Engineer: The starting design is a nanobody against an integrase-like protein from Serpentinicella alkaliphila, possibly just one domain of it.

Target: MSQLLEKMKMDLTLNEYSPNTQKTYLDNVSHLSKHFAKPPGLLTEDDIRDYLFHSITVRKLSSSFVNTAYSAIKFFFETTLGRDWNM

Starting nanobody: QVQLQESGGGLVAAGGSLRLSCAASGNVSSISIMGWYRQAPGKERELVASIRSNGTTKYADSVKGRFTISRDNAKNTVYLAMASLKPEDTAVYYCAAFAFLKRGGSDGPDKIRIYWGQGTQVTVSS

In silico complex, binder last:
């Protein structure tokens, strides 16, 4: 697990997310990083839109799954990276 | 809610041209991406072209150089200009809109919705 994902896990714990939610969120951000083959801190909002669009259209993931992925990614950028999120 | 109204499908000879239109109405400010998908008999729905609100476009490899997506932001309408049509382009073409919805109030969670048009048949005869 990368240093950023370890920090995200700590942030999720401090924000009192359940263990199941923590696992789901970490898995989504890990998949995002692997999808682009680069550190998630280097991704732009347009990259995230492309990822979510790809998830629906190519991976055929449910709306519910993709909304959870969006929530996980939003948490990562806002809380773990401390960035403004205006998607 | 977003409503999509499609037009422009039909029958055309190979090498011909068609222009599809899709007008969006309702909560149009929430739309991030609009696009065209197609579904041929016995196949899964596939992306043909998409356009973001900032004008960035994306095309399937099979249509690059022949199809052009464009949008009129003032009318919330996207167009698909199809040229050099091939029998392989025969499909039902669907307009789609990807929207990032805010809940009422400032503290609700964001939602992602996809809206589909009813589809319009494009048939290219050999």
């Amino acid at each position: 697990m990368s240093q950023l994902l370890e920090k995200m896990k700590m942030d999720l714990t401090l924000n009192e997310y359940s263990p199941n939610t923590q696992k789901t969120y970490l898995d989504n951000v890990s998949h995002l990083s692997k999808h682009f083959a680069k550190p998630p801190g280097l991704l732009t909002e347009d990259d995230i839109r492309d990822y979510l669009f790809h998830s629906i259209t190519v991976r055929k993931l449910s709306s519910s799954f993709v909304n959870t992925a969006y929530s996980a990614i939003k948490f990562f950028f806002e809380t773990t990276l401390g960035r403004d999120w205006n998607m | 809610q977003v409503q999509l109204q499609e037009s422009g499908g039909g029958l055309v000879a190979a090498g011909g041209s068609l222009r599809l239109s899709c007008a969006a109405s309702g909560n149009v400010s929430s739309i991030s991406i609009m696009g065209w998908y197609r579904q041929a008999p016995g196949k899964e729905r596939e992306l043909v072209a998409s356009i973001r609100s900032n004008g960035t476009t994306k095309y399937a490899d099979s249509v690059k150089g022949r199809f052009t997506i464009s949008r009129d932001n003032a009318k919330n309408t996207v167009y698909l200009a199809m040229a050099s049509l091939k029998p392989e382009d025969t499909a039902v073409y669907y307009c789609a809109a990807f929207a990032f919805l805010k809940r009422g109030g400032s503290d609700g969670p964001d939602k992602i919705r996809i809206y589909w048009g009813q589809g319009t048949q494009v048939t290219v005869s050999s």

Numbering is sequential along each chain. How does the nanobody sit?

Analyst: Against a mostly helical surface. Its Ser32 hydrogen-bonds to target Arg49, and its Arg52 forms salt bridges with target Asp46 and Asp50. In CDR3, Phe98, Phe100, Ile112 and Ile114 cover the target's Leu52, Phe53, Ile56, Tyr70 and Met87. Every structure and outcome here comes from computation, with nothing measured in a lab.

Engineer: Is the target predicted to be bound less tightly after I33S+F98Y+K111R?

Analyst: Yes, less tightly. The binder's Ile33 and Phe98 both rest on target Phe53, so making them more polar may weaken a hydrophobic contact. No reliable pose emerges to check this.

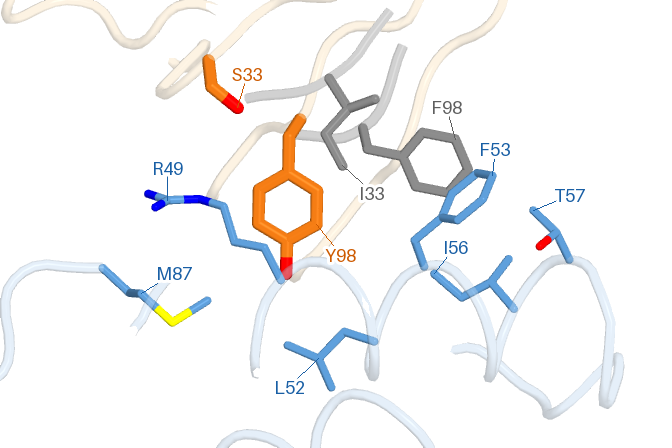
F98Y and I33S near target Phe53 and Ile56, with old side chains gray, new ones orange and target residues blue. These views use one predicted model apiece and draw its polar contacts as dashes; only those that persist from model to model count as bonds in the text.

Engineer: Might S32A+T56R be expected to bind more poorly?

Analyst: No; binding should be similar. Alanine removes the CDR1 hydroxyl that bonds to target Arg49, while Thr56 in CDR2 has no steady contact to lose. The variant's placement is uncertain, and the starting design remains the current lead.

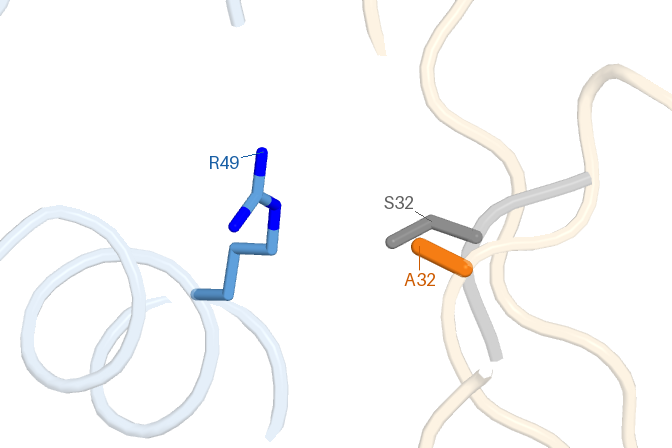
S32A beside target Arg49.

Engineer: Is R52N+N54T+D110R bad news for predicted binding?

Analyst: Yes, bad news. The binder gives up Arg52's salt bridges and replaces Asp110, which hydrogen-bonds to target Tyr70. Either could matter, but there is no trustworthy pose.

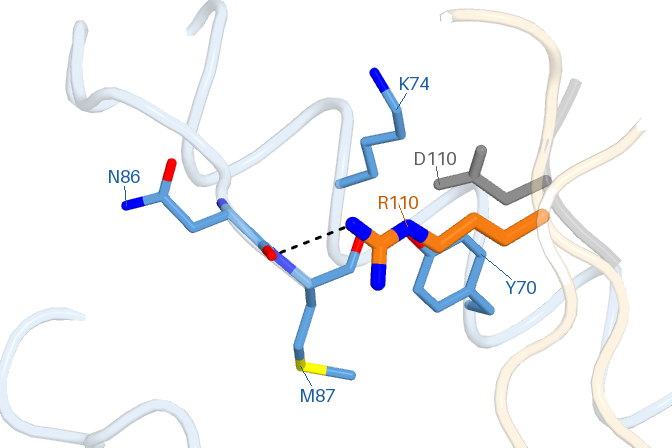
D110R near target Tyr70 and Met87.

Engineer: Does F98M+K111I+I112V loosen the modelled binding?

Analyst: No, it tightens it, and this becomes the current lead. In CDR3, flexible Met98 lies against target Arg49, Leu52 and Phe53, where phenylalanine touched Phe53 and Ile56. Ile111 settles onto target Asn67, which lysine only grazed. Val112 keeps the backbone hydrogen bond to Asn67 and the Tyr70 contact, and adds target Val66. Better nonpolar fit is a plausible shared cause.

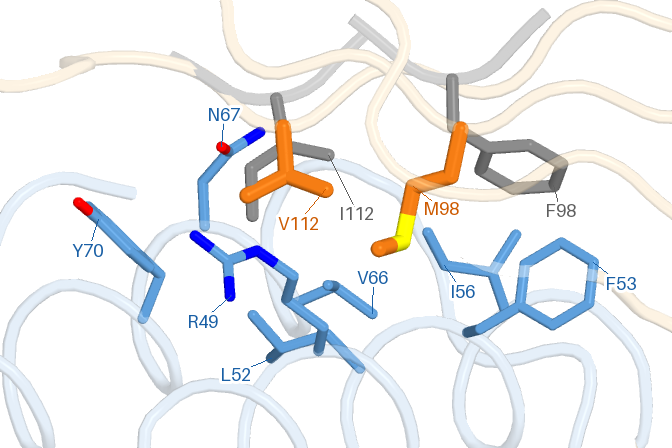
I112V and F98M among target Leu52, Phe53, Val66 and Tyr70.

Engineer: Should we expect poorer binding from I33V+R52T+S106Y+D110K?

Analyst: No; it should bind better, and all four carry forward. Thr52 gives up arginine's salt bridge to target Asp50 but hydrogen-bonds to Asp46. Lys110 stretches along target Tyr70 and Met87 and bonds to the Met87 backbone, whereas aspartate had come to merely brush Asn67. Val33 keeps the same partners, and Tyr106 makes no steady contact.

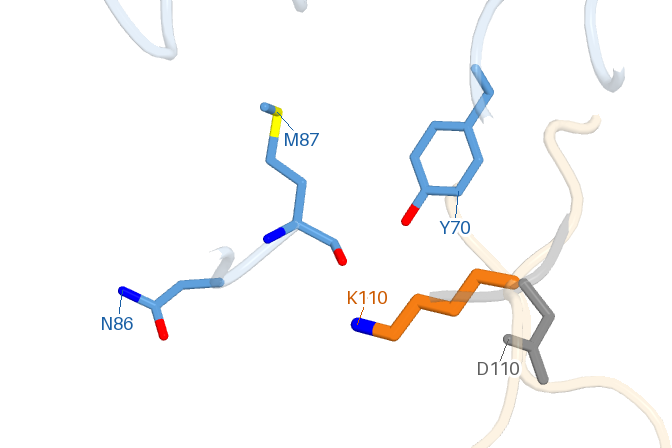
D110K beside target Tyr70, Asn86 and Met87.

Engineer: Is V33P+S50Y+I111Q bad news in the predictions?

Analyst: Yes, it is. Tyr50 adds a hydrogen bond to target Asp50 and Pro33 retains valine's contacts, but Gln111 largely lets go of target Asn67. Binder Met98 also loses target Ile56. An extra hydrogen bond apparently need not improve the whole interface.

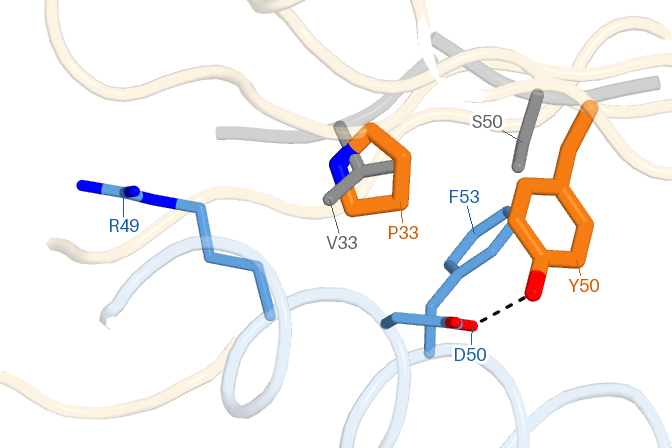
S50Y and V33P near target Arg49, Asp50 and Phe53.

Engineer: Is the predicted grip weaker after S32G+V112G?

Analyst: Yes, far weaker, with no dependable pose. Glycine removes the side chains touching target Arg49 in one loop and Val66 and Tyr70 in another. It may also make both loops floppier.

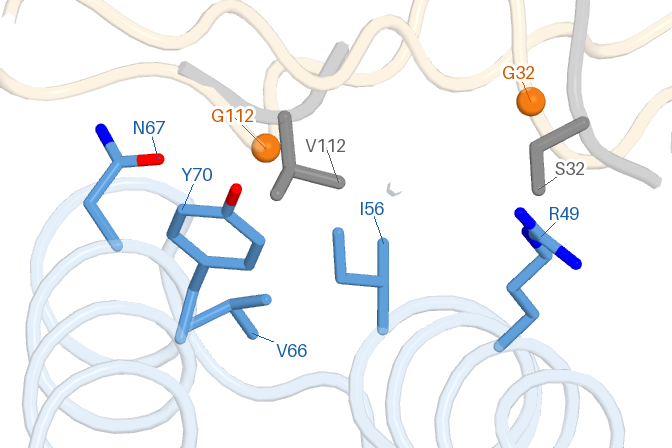
V112G and S32G with target Arg49, Val66, Asn67 and Tyr70.

Engineer: Might S32A+T56R bind more poorly when made on the current lead?

Analyst: No; it should bind far better, and it takes over as the current lead. Ala32 stays against target Arg49 without serine's hydrogen bond. Where Thr56 contacted target Asp46, Arg56 also forms salt bridges with Asp47 and Asp50. This pair made no appreciable difference earlier. Perhaps replacing binder Arg52 has freed the acidic patch for another arginine.

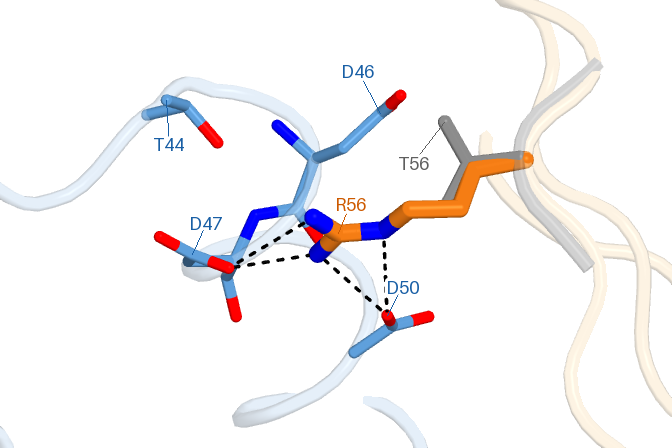
T56R beside target Asp46, Asp47 and Asp50.

Engineer: Does V33L+N54Q+F100R spell trouble for computed binding?

Analyst: Yes, serious trouble, and no convincing pose forms. Phe100 sits against target Leu52, Tyr70 and Met87, a hydrophobic patch likely to suit arginine poorly. The longer side chains at binder positions 33 and 54 could also crowd the interface.

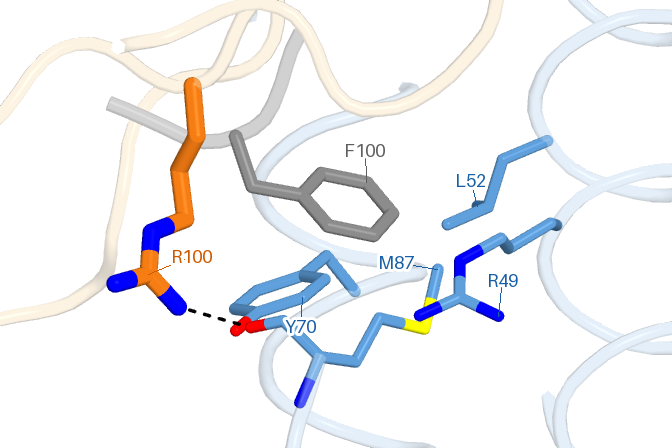
F100R among target Leu52, Tyr70 and Met87.

Engineer: Is the target modelled as less tightly held after G35Y+K110L+I111V+V112F?

Analyst: Yes, much less. Leucine cannot make Lys110's side-chain hydrogen bond to the target backbone, and aromatic rings at binder positions 35 and 112 may not fit. With the pose unresolved, these remain guesses.

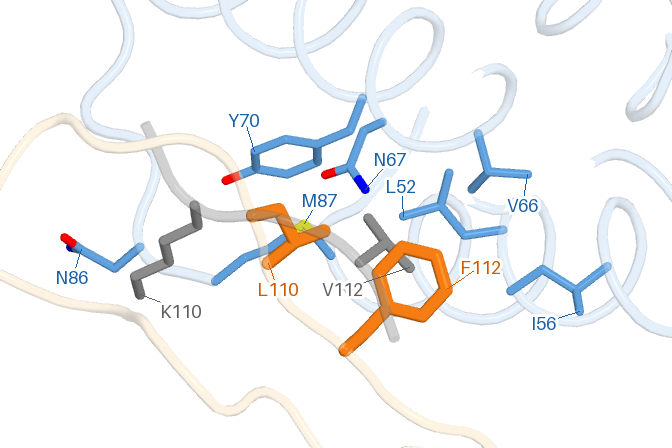
V112F and K110L near target Val66, Tyr70 and Met87.

Engineer: Would G35P+S53A be expected to bind worse?

Analyst: No; it should bind better, so both are kept. Pro35 in CDR1 presses on target Phe53, which glycine hardly reached. Ala53 in CDR2 trades a hydrogen bond to target Arg49 for packing. The gain comes even though framework Tyr37 loses target Thr57.

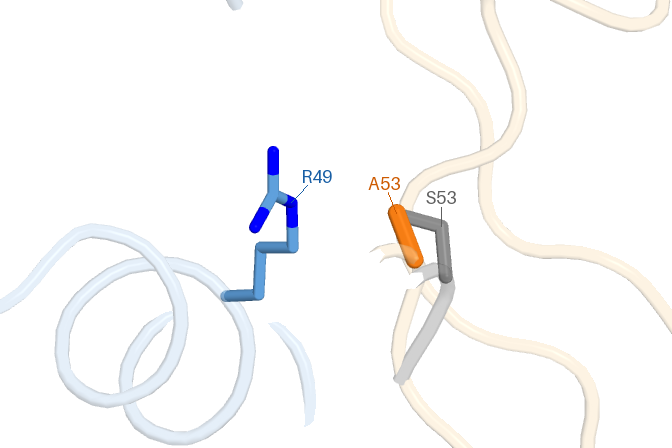
S53A beside target Arg49.

Engineer: Is T52L+N54H+I114V bad news for predicted affinity?

Analyst: Yes, very bad. Leucine lacks Thr52's hydroxyl for target Asp46, histidine adds bulk nearby, and valine shortens the side chain touching target Ile56. The model finds no firm placement that could distinguish these.

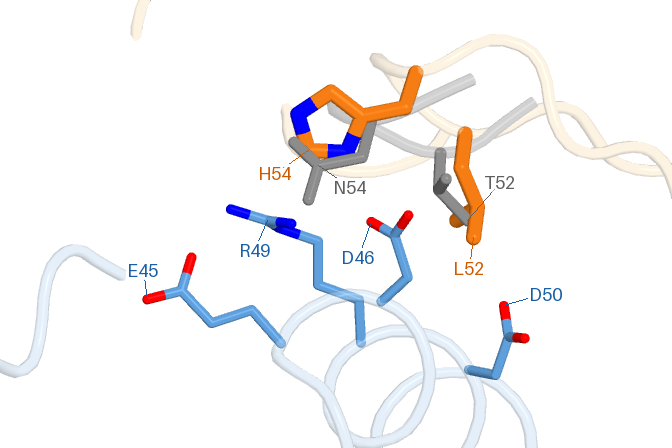
N54H and T52L near target Asp46 and Arg49.

Engineer: Does M98L+D107P weaken the predicted hold?

Analyst: Yes, greatly. Met98 spans target Leu52, Phe53 and Ile56, but Leu98 keeps only Phe53, and binder Ile114 loses Ile56 too. Position 107 makes no steady contact with either residue.

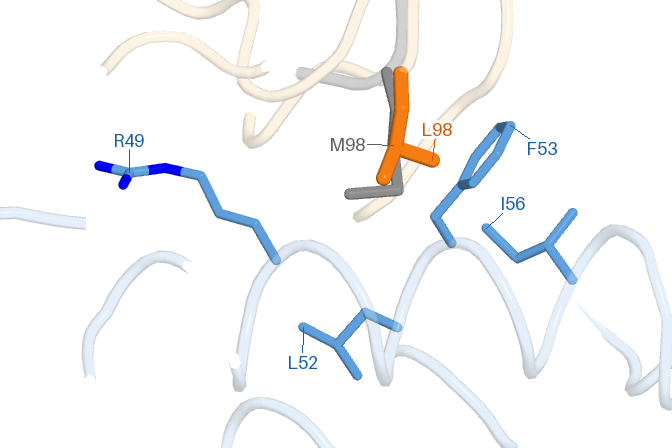
M98L facing target Leu52, Phe53 and Ile56.

Engineer: Might M98L+K102P be expected to bind more poorly?

Analyst: Yes, far poorer binding is expected. Leu98 touches target Phe53 and Ile56 but again misses Leu52, and binder Ile114 again loses its contact. Position 102 stays off the interface. The shared substitution is the likely cause: branched leucine seems unable to match methionine's reach.

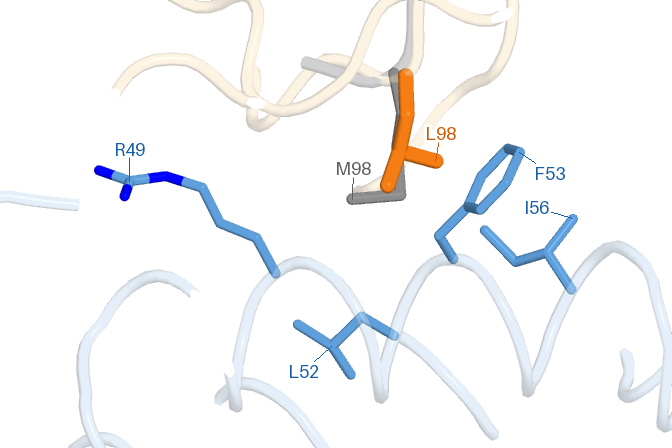
M98L with target Arg49, Leu52, Phe53 and Ile56.

Engineer: Is S50Y+G55N+I111S bad news for modelled binding?

Analyst: No, neither good nor bad, so the current lead stays. Tyr50 gains a hydrogen bond to target Asp50 and packs against Phe53, while Ser111 slips away from target Asn67. These may cancel. Asn55, like glycine, only skims target Asp46.

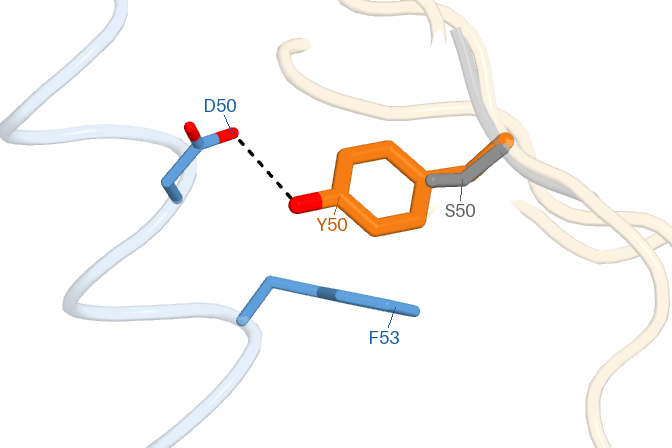
S50Y beside target Asp50 and Phe53.

Engineer: Is binding predicted to be looser after A32V+F100Y?

Analyst: Yes, much looser, with no credible pose. Valine adds bulk against target Arg49, and tyrosine brings a hydroxyl to Phe100's hydrophobic site. Either small addition could be too much.

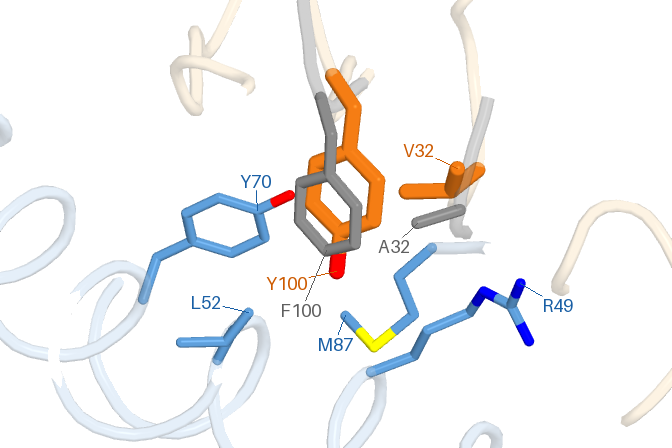
F100Y and A32V near target Arg49, Leu52, Tyr70 and Met87.

Engineer: Should T52A+N54K+R56S be expected to bind worse?

Analyst: Yes, far worse. CDR2 loses the hydroxyl that bonds to target Asp46 and the arginine that pairs with Asp47 and Asp50. Lysine at 54 apparently cannot compensate, though the variant's position is undetermined.

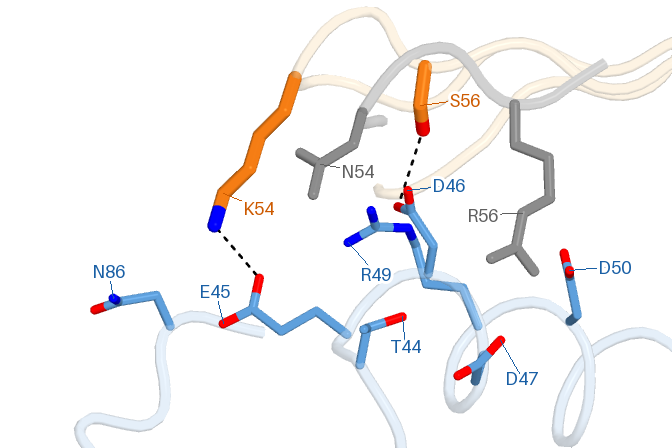
R56S and N54K near target Asp46, Asp47 and Asp50.

Engineer: Is N54G+G104A+D107P bad news for predicted binding?

Analyst: No, good news, and it becomes the current lead. Asn54 leaned on target Asp46, whereas Gly54 hydrogen-bonds to it through the backbone. Ala104 and Pro107 make no steady contact, though they may stiffen CDR3. Pro107's presence here strengthens the suspicion that Leu98 caused the earlier loss.

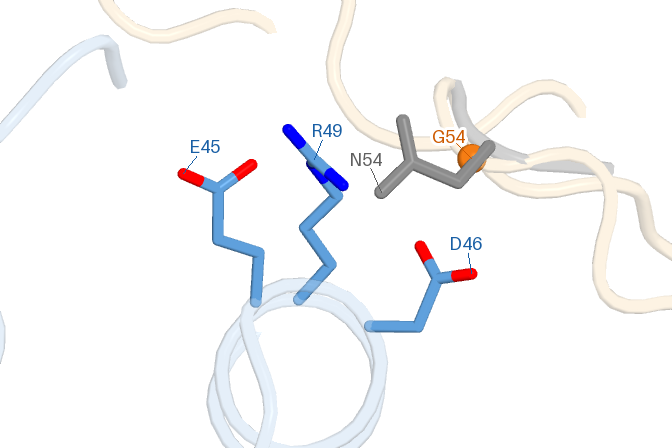
N54G beside target Glu45, Asp46 and Arg49.

Engineer: Which design is best overall?

Analyst: That last one, which has a confidently modelled interface and is predicted to bind far better than the start.

Final nanobody: QVQLQESGGGLVAAGGSLRLSCAASGNVSSIAVMPWYRQAPGKERELVASITAGGRTKYADSVKGRFTISRDNAKNTVYLAMASLKPEDTAVYYCAAMAFLKRAGYPGPKIVRIYWGQGTQVTVSS

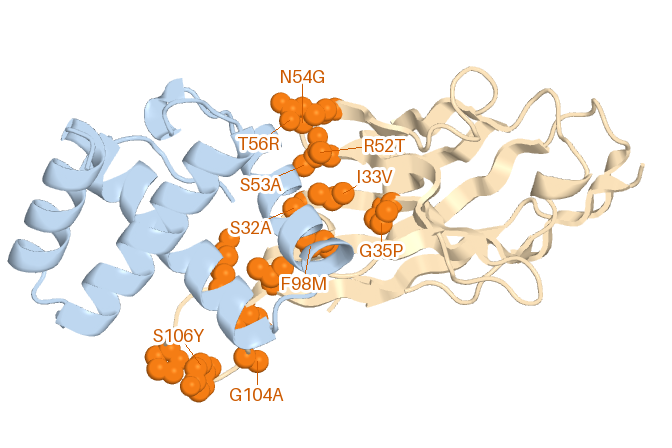
The final complex, with the target pale blue, the binder pale orange and side chains that differ from the start as orange spheres.

Engineer: What does this target want from a binder?

Analyst: The predictions favor nonpolar cover for its hydrophobic face: binder Met98 over Leu52, Phe53 and Ile56, Phe100 over Leu52, Tyr70 and Met87, Val112 over Val66 and Tyr70, and Ile114 on Ile56. Compact binder residues, Ala32, Val33, Pro35 and Ala53, suit the surface around target Arg49 and Phe53.

They also favor well-placed polar partners: binder Thr52 and the Gly54 backbone for target Asp46, Arg56 for Asp47 and Asp50, Lys58 for Asp50, and Lys110 for the Met87 backbone.

They disfavor leucine at binder position 98 most clearly. Polar groups at 100, glycine or a large ring at 112, extra bulk at 32 or 54, and loss of Thr52 or Arg56 also look worth avoiding, although each appears only alongside other substitutions.